Scientist: The target is a DUF6265 domain-containing protein from Flavobacterium: MKPKIILVCLVLASTLGCKKDHKTNETPKQHLLERADWLIGRWESKVDGAVMIEEWQKKNDSVFDGFSIVIAGKDTVFNEKISLEQHGDQLVYTVSVDGQNQEKPVPFKLALEREKELRFENMQHDYPKVIVYTNPQKDSLVASIAARNGDKQKFFRFAKVQ

The starting design is a 79-residue minibinder: DDDFDFVAFAEAFARLFDFRPSAPAIALFRRALRRRRRRGASKEELRELYRRFMRLLTSLARNGADDYDEALEDFLAAQ

Computed backbone of the complex, before any changes:
């Protein structure tokens, strides 16, 4: 139940006798957050009588802020705050569900980045352990959540508004 | 207002989350609605129960729940 350890640290860069050198990273990747620029905007998924809205905006060069809400009829029935923050070479997705005892934000670290795809992981969390965002078309956003190895995977599909 | 079908709406709403509530869960909710109507609940009281039910469904979908009947029974007991 309790694991949570670990902190990984250690980076040893040793290159000896190479033909082409690879410059070690004195400078962290400065622009990981730009890889998420396609998230910025307002995204909606509608059915009759309900809408799920996710919205992202740039707060500064290191932070995107967002929220996700569900409105059923006239009532907001779900609300969570989300952010993407760059800390050095790390991009961290953080979510907190508004409401009762939720209080505690849950962080997910970027584990894989490809063009139009961002995968965030927290293997210490019960569910989800994995969050993936993709932008398969300019005005399409697909979010998914899953447990380990893709178990209990669920997809949320959005269209861009405006 | 009177055309609003809470059950059909709950089923459509679950499709937003790639999730469909089970027939037992829907039946438990219908029973709670009927009980409150028999007690003379106002439209606002029924809407509040509906809102709490939708919050439960959203939470179950986002938490990967496999068994909704126990959660709904607990919810009903707390009402």

How does it sit?

Colleague: Its helices 1 and 3 lie against the target's strands, covering Val47, Met52, Val70, Val77 and Phe78, while its loops reach Lys152, Lys154 and Phe155. All structures and outcomes here come from computation, not experiment. Each mutant is built on and compared with the best design so far, the reference.

Scientist: Binder Phe17, in helix 1, rests on target Met52, Val70 and Phe156. Does F17L improve the modelled fit?

Colleague: Yes, predicted binding improves, and this becomes the reference. Leucine only grazes target Met52, Lys154 and Phe156, so the contacts don't explain the gain.

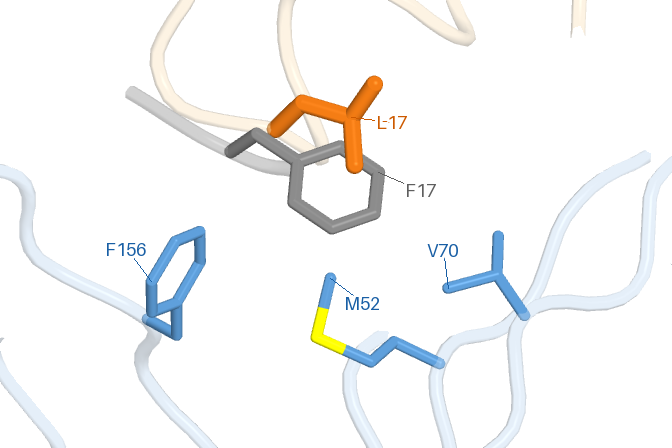
F17L, with the old side chain gray, the new one orange, and target Met52, Val70 and Phe156 blue. These views use one predicted model apiece and draw its polar contacts as dashes; some don't hold up in repeat predictions, and the text doesn't count them.

Scientist: Binder Ala32, in helix 2, has no lasting target contact. With A32V, is a firmer hold predicted?

Colleague: No, about the same hold is expected, so alanine stays. Valine doesn't engage the target either.

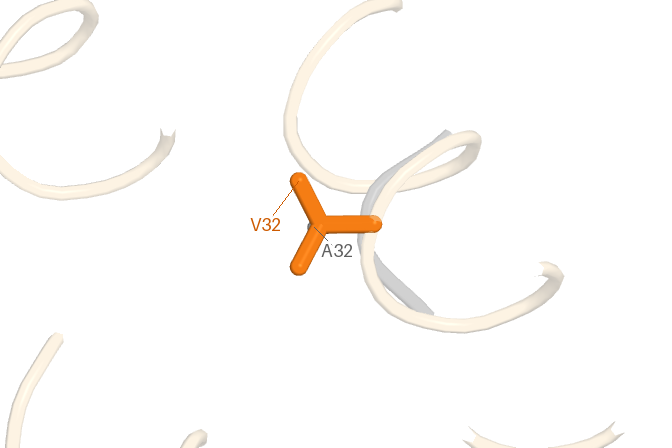
A32V, with no target residue near enough to draw.

Scientist: In a binder loop, Gly64's backbone hydrogen-bonds to target Lys152, and Asp66 forms a salt bridge with it. Could G64Y+D66E weaken the predicted interaction?

Colleague: Unlikely; it is expected to stay similar, and the reference stands. Tyr64's backbone bonds to target Lys154, Glu66 loses the bridge, and binder Tyr50 and Ala65 gain contacts, perhaps compensating.

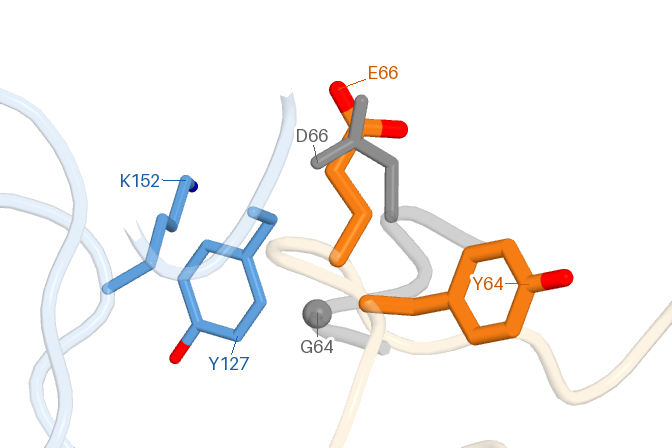
G64Y+D66E beside target Tyr127 and Lys152.

Scientist: In binder helix 3, Thr58 and Arg62 touch target Phe78, and Arg62 pairs with target Glu80. Would T58V+R62K make predicted binding worse or better?

Colleague: Better, by the prediction, and both are kept. Each still touches Phe78, though the salt bridge is absent here. Replacing threonine's hydroxyl with a methyl may suit that nonpolar ring, but neither change is tested alone.

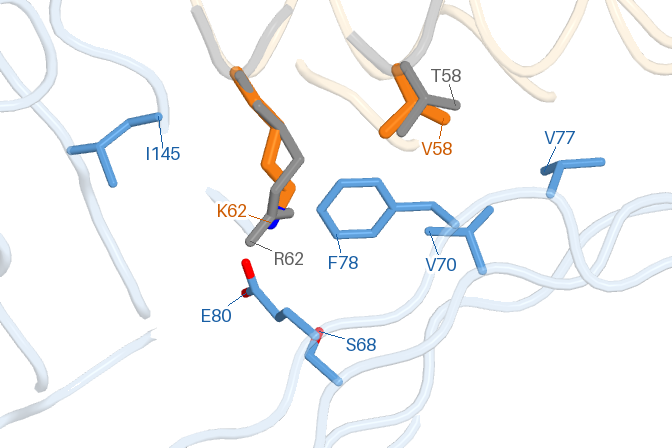
T58V+R62K near target Val70, Val77, Phe78 and Glu80.

Scientist: Binder Ala12, in helix 1, meets target Val47, and binder Lys62 meets Phe78. Does A12W+K62Y improve the modelled complementarity?

Colleague: No, predicted binding is about unchanged, so neither is kept. Trp12 adds target Ala50 and Ala72, and Tyr62 adds Phe156. However, the binder shifts and its Phe9 and Phe13 lose contacts, possibly cancelling the gain.

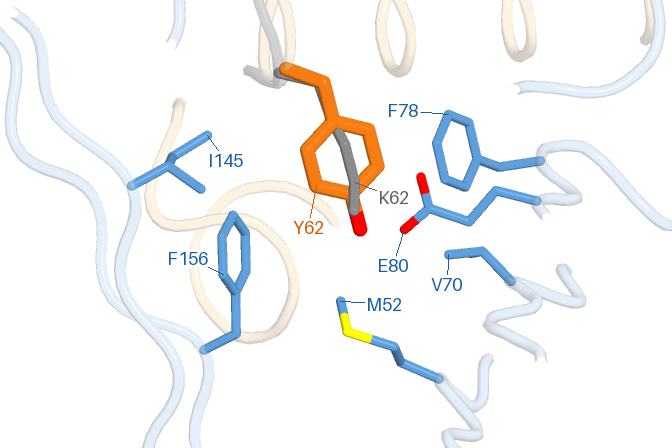
K62Y near target Phe78, Glu80 and Phe156.

Scientist: Binder Phe9, in helix 1, covers target Gly49, Ala50 and Ala72, while Asn63, in helix 3, brushes target Tyr127. Would F9I+N63V be expected to hold more firmly?

Colleague: No, less firmly in the prediction, so it is dropped. Ile9 reaches only Gly49, and Val63 still just brushes Tyr127. Lost packing with nothing to replace it may be the cause, though either change could contribute.

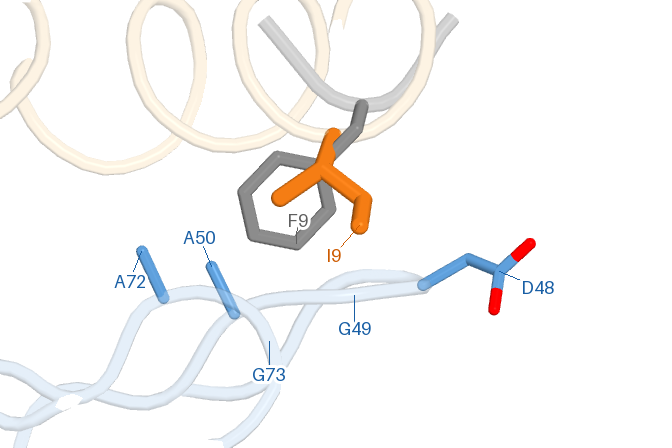
F9I beside target Gly49, Ala50 and Ala72.

Scientist: Leu16, in binder helix 1, spans target Ser45, Val47, Ala50, Val51 and Met52. Ala61, in helix 3, skims target Tyr127, Ile145 and Lys154. Could L16S+A61Y weaken predicted binding?

Colleague: Unlikely; it is computed to be similar, and the reference stays. Ser16 keeps only Val47, the binder moves, and its Ala12 and Asp18 lose contacts. Tyr61 may compensate by lying against target Lys154 and Phe156.

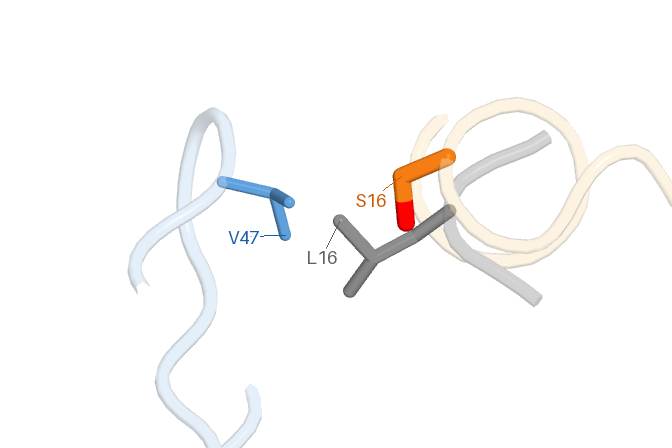
L16S beside target Val47, with the old binder overlaid on the new pose.

Scientist: Binder Met54, in helix 3, leans on target Val77, and Ala61 has those same light contacts. Is M54I+A61G predicted to be worse or better?

Colleague: Far worse in the prediction, and it is discarded. The binder cannot be placed reliably, so there are no contacts to interpret. Isoleucine's branching near the backbone and glycine's flexibility might both unsettle the helix.

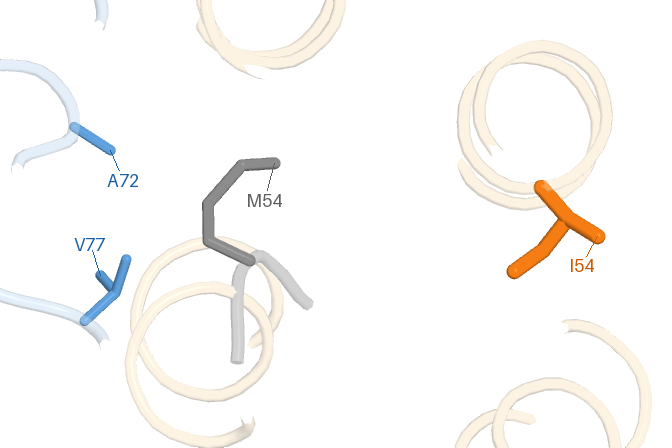
M54I overlaid on the earlier design's pose, beside target Ala72 and Val77.

Scientist: Binder Leu17 grazes target Met52, Lys154 and Phe156, and binder Asp66 now only grazes Lys152. Does L17W+D66W improve the modelled fit?

Colleague: No, predicted binding worsens, and neither is kept. Trp17 presses on target Met52, Val70 and Phe156, and Trp66 on Lys152. But binder Phe13 loses target Ala50, and binder Asp18 loses its packing and backbone bond with Lys154. The added bulk may displace neighbours.

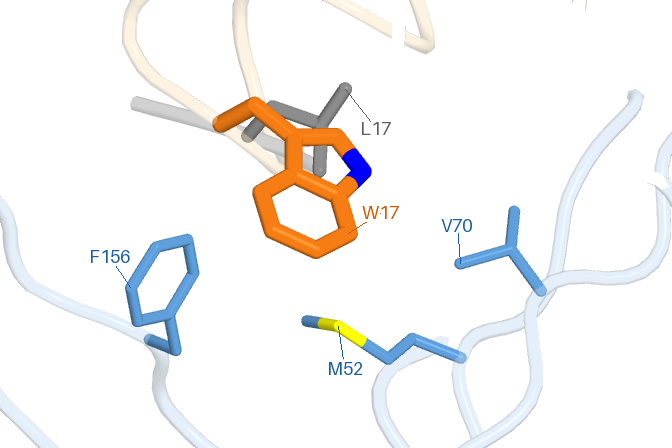
L17W against target Met52, Val70 and Phe156.

Scientist: Binder Arg47, in helix 3, forms a salt bridge with target Asp75. Is R47Q expected to grip more firmly?

Colleague: No, the predicted grip is much as before, so arginine stays. Glutamine hydrogen-bonds to Asp75, suggesting the charge is dispensable.

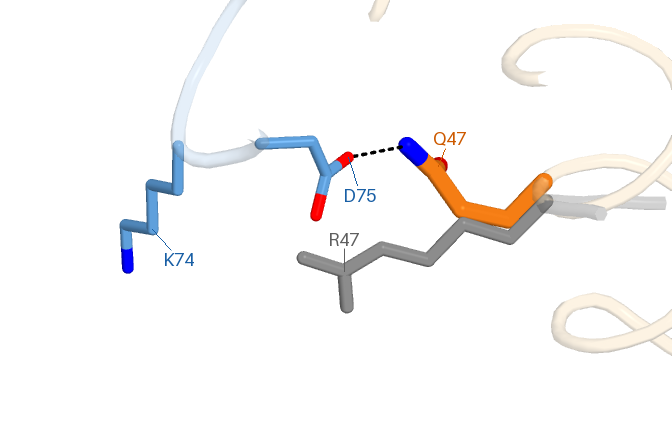
R47Q beside target Lys74 and Asp75.

Scientist: Binder Leu17 still has its light contacts, and Tyr68, in helix 4, brushes target Lys154. Could L17F+Y68T weaken the computed interaction?

Colleague: Unlikely; it is expected to stay similar, leaving the reference in place. Phe17 regains its original packing, Thr68 makes no lasting contact, and binder Arg55 and Ser59 gain hydrogen bonds to target Asp98 and Gln100. Leucine's earlier advantage may depend on its surroundings.

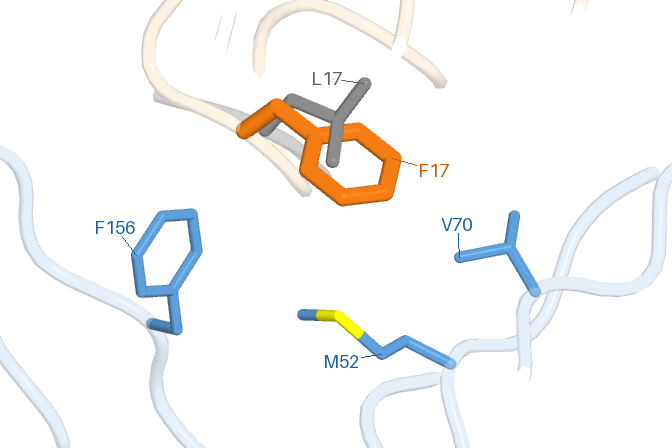
L17F against target Met52, Val70 and Phe156.

Scientist: Binder Phe9 covers target Gly49, Ala50 and Ala72, while Ala25, in helix 2, has no regular target partner. Would F9N+A25V make predicted binding worse or better?

Colleague: Far better, by the prediction, and this becomes the reference. Asn9 hydrogen-bonds to the backbone of target Asp48, in a loop. The binder resettles, bringing its Phe4 onto target Gly49 and its Phe13 onto Val47 and Val51. A small polar group may suit that loop, though Val25, still off the interface, could contribute indirectly.

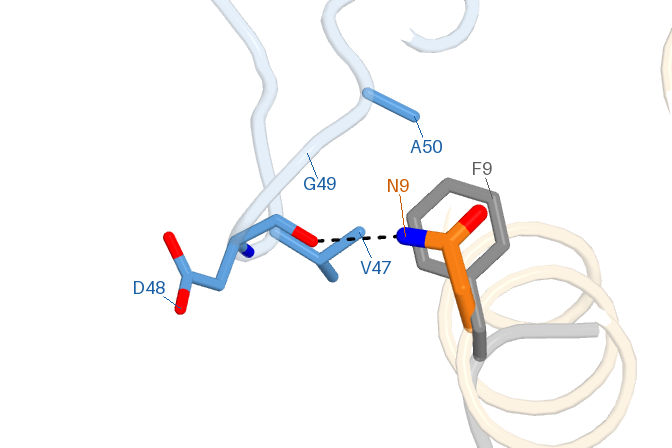
F9N beside target Val47, Asp48, Gly49 and Ala50, with the old binder overlaid on the new pose.

Scientist: Binder Asn9 has that backbone bond, and Ser59, in helix 3, has no stable target contact. Does N9D+S59T improve the modelled complementarity?

Colleague: No, predicted binding is about unchanged, and neither is adopted. Asp9 touches target Val47 and bonds to the backbones of Asp48 and Gly49, but repulsion from Asp48's negative charge may offset this. Thr59 remains unengaged.

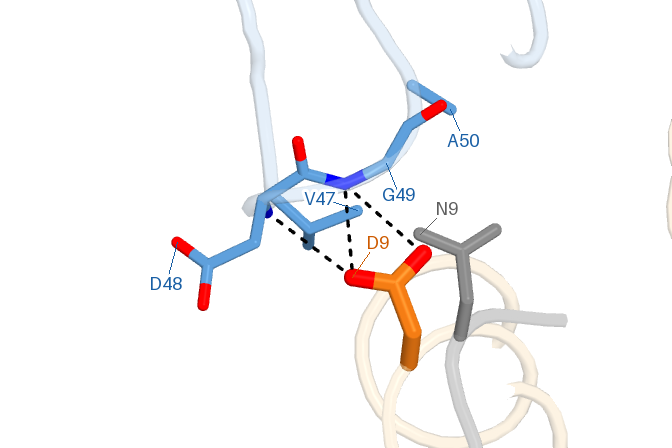
N9D beside target Val47, Asp48, Gly49 and Ala50.

Scientist: Binder Arg55, in helix 3, lies on target Val77 and bonds to its backbone, while Asn9 holds the Asp48 backbone. With N9D+R55S, is a firmer hold predicted?

Colleague: No, a far weaker one is expected, so the reference stands. Ser55 keeps both Val77 interactions, but Asp9 scarcely reaches Asp48. Binder Phe4, Ala12 and Phe13 lose packing, although Leu16 gains some. Helix 1 may be less well seated.

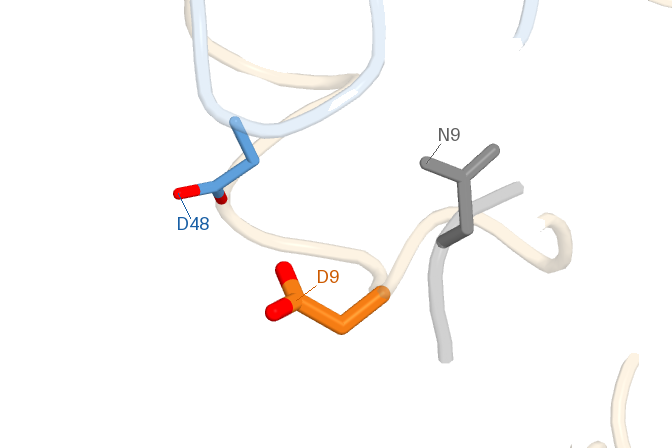
N9D beside target Asp48, with the old binder overlaid on the new pose.

Scientist: Binder Arg47 pairs with target Asp75, and Arg55 holds target Val77. Could R47Q+R55S weaken predicted binding?

Colleague: Unlikely; it is computed to stay similar, and neither is kept. Gln47 loses Asp75, Ser55 retains the backbone bond, and binder Asp18 gains packing on target Phe155. Since N9D and R55S are each tolerated in other pairings, their combination may explain the previous loss.

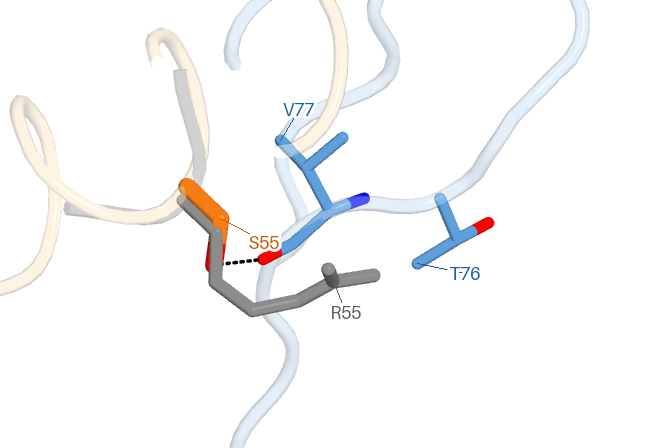
R55S beside target Thr76 and Val77.

Scientist: Which design comes out best?

Colleague: The one carrying F9N+F17L+A25V+T58V+R62K, with a confidently modelled interface and far better predicted binding than the start: DDDFDFVANAEAFARLLDFRPSAPVIALFRRALRRRRRRGASKEELRELYRRFMRLLVSLAKNGADDYDEALEDFLAAQ

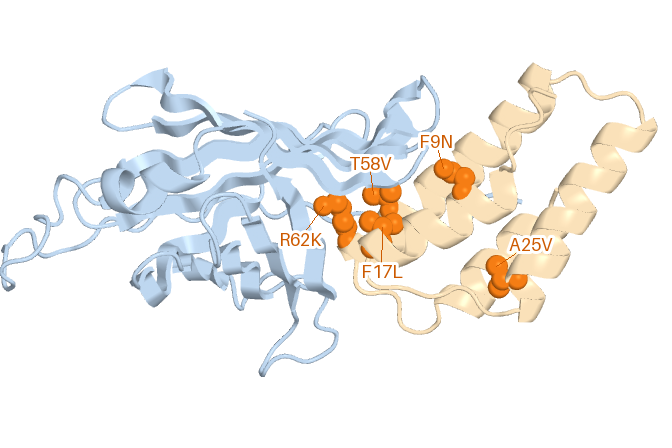
The final complex, with the target pale blue, the binder pale orange and the changed side chains as orange spheres.

Scientist: What does this target want from a binder?

Colleague: The predictions favor nonpolar side chains over its strands. Binder Phe13, Leu16 and Leu17 cover the patch around target Val47, Met52 and Phe156, while binder Met54 and Val58 cover Val70, Ala72, Val77 and Phe78.

Around these, they favor hydrogen bonds to the target's backbone: a small, neutral Asn9 to Asp48, Asp18 to Phe155, and Arg55 to Val77. In the final model, binder Arg47, Lys62 and Asp66 form salt bridges with target Asp75, Glu80 and Lys152, but these appear less essential.

They give no reward for extra aromatic bulk. The pairings they disfavor are tryptophans at binder positions 17 and 66, Ile9 with Val63, and especially Asp9 with Ser55 or Ile54 with Gly61.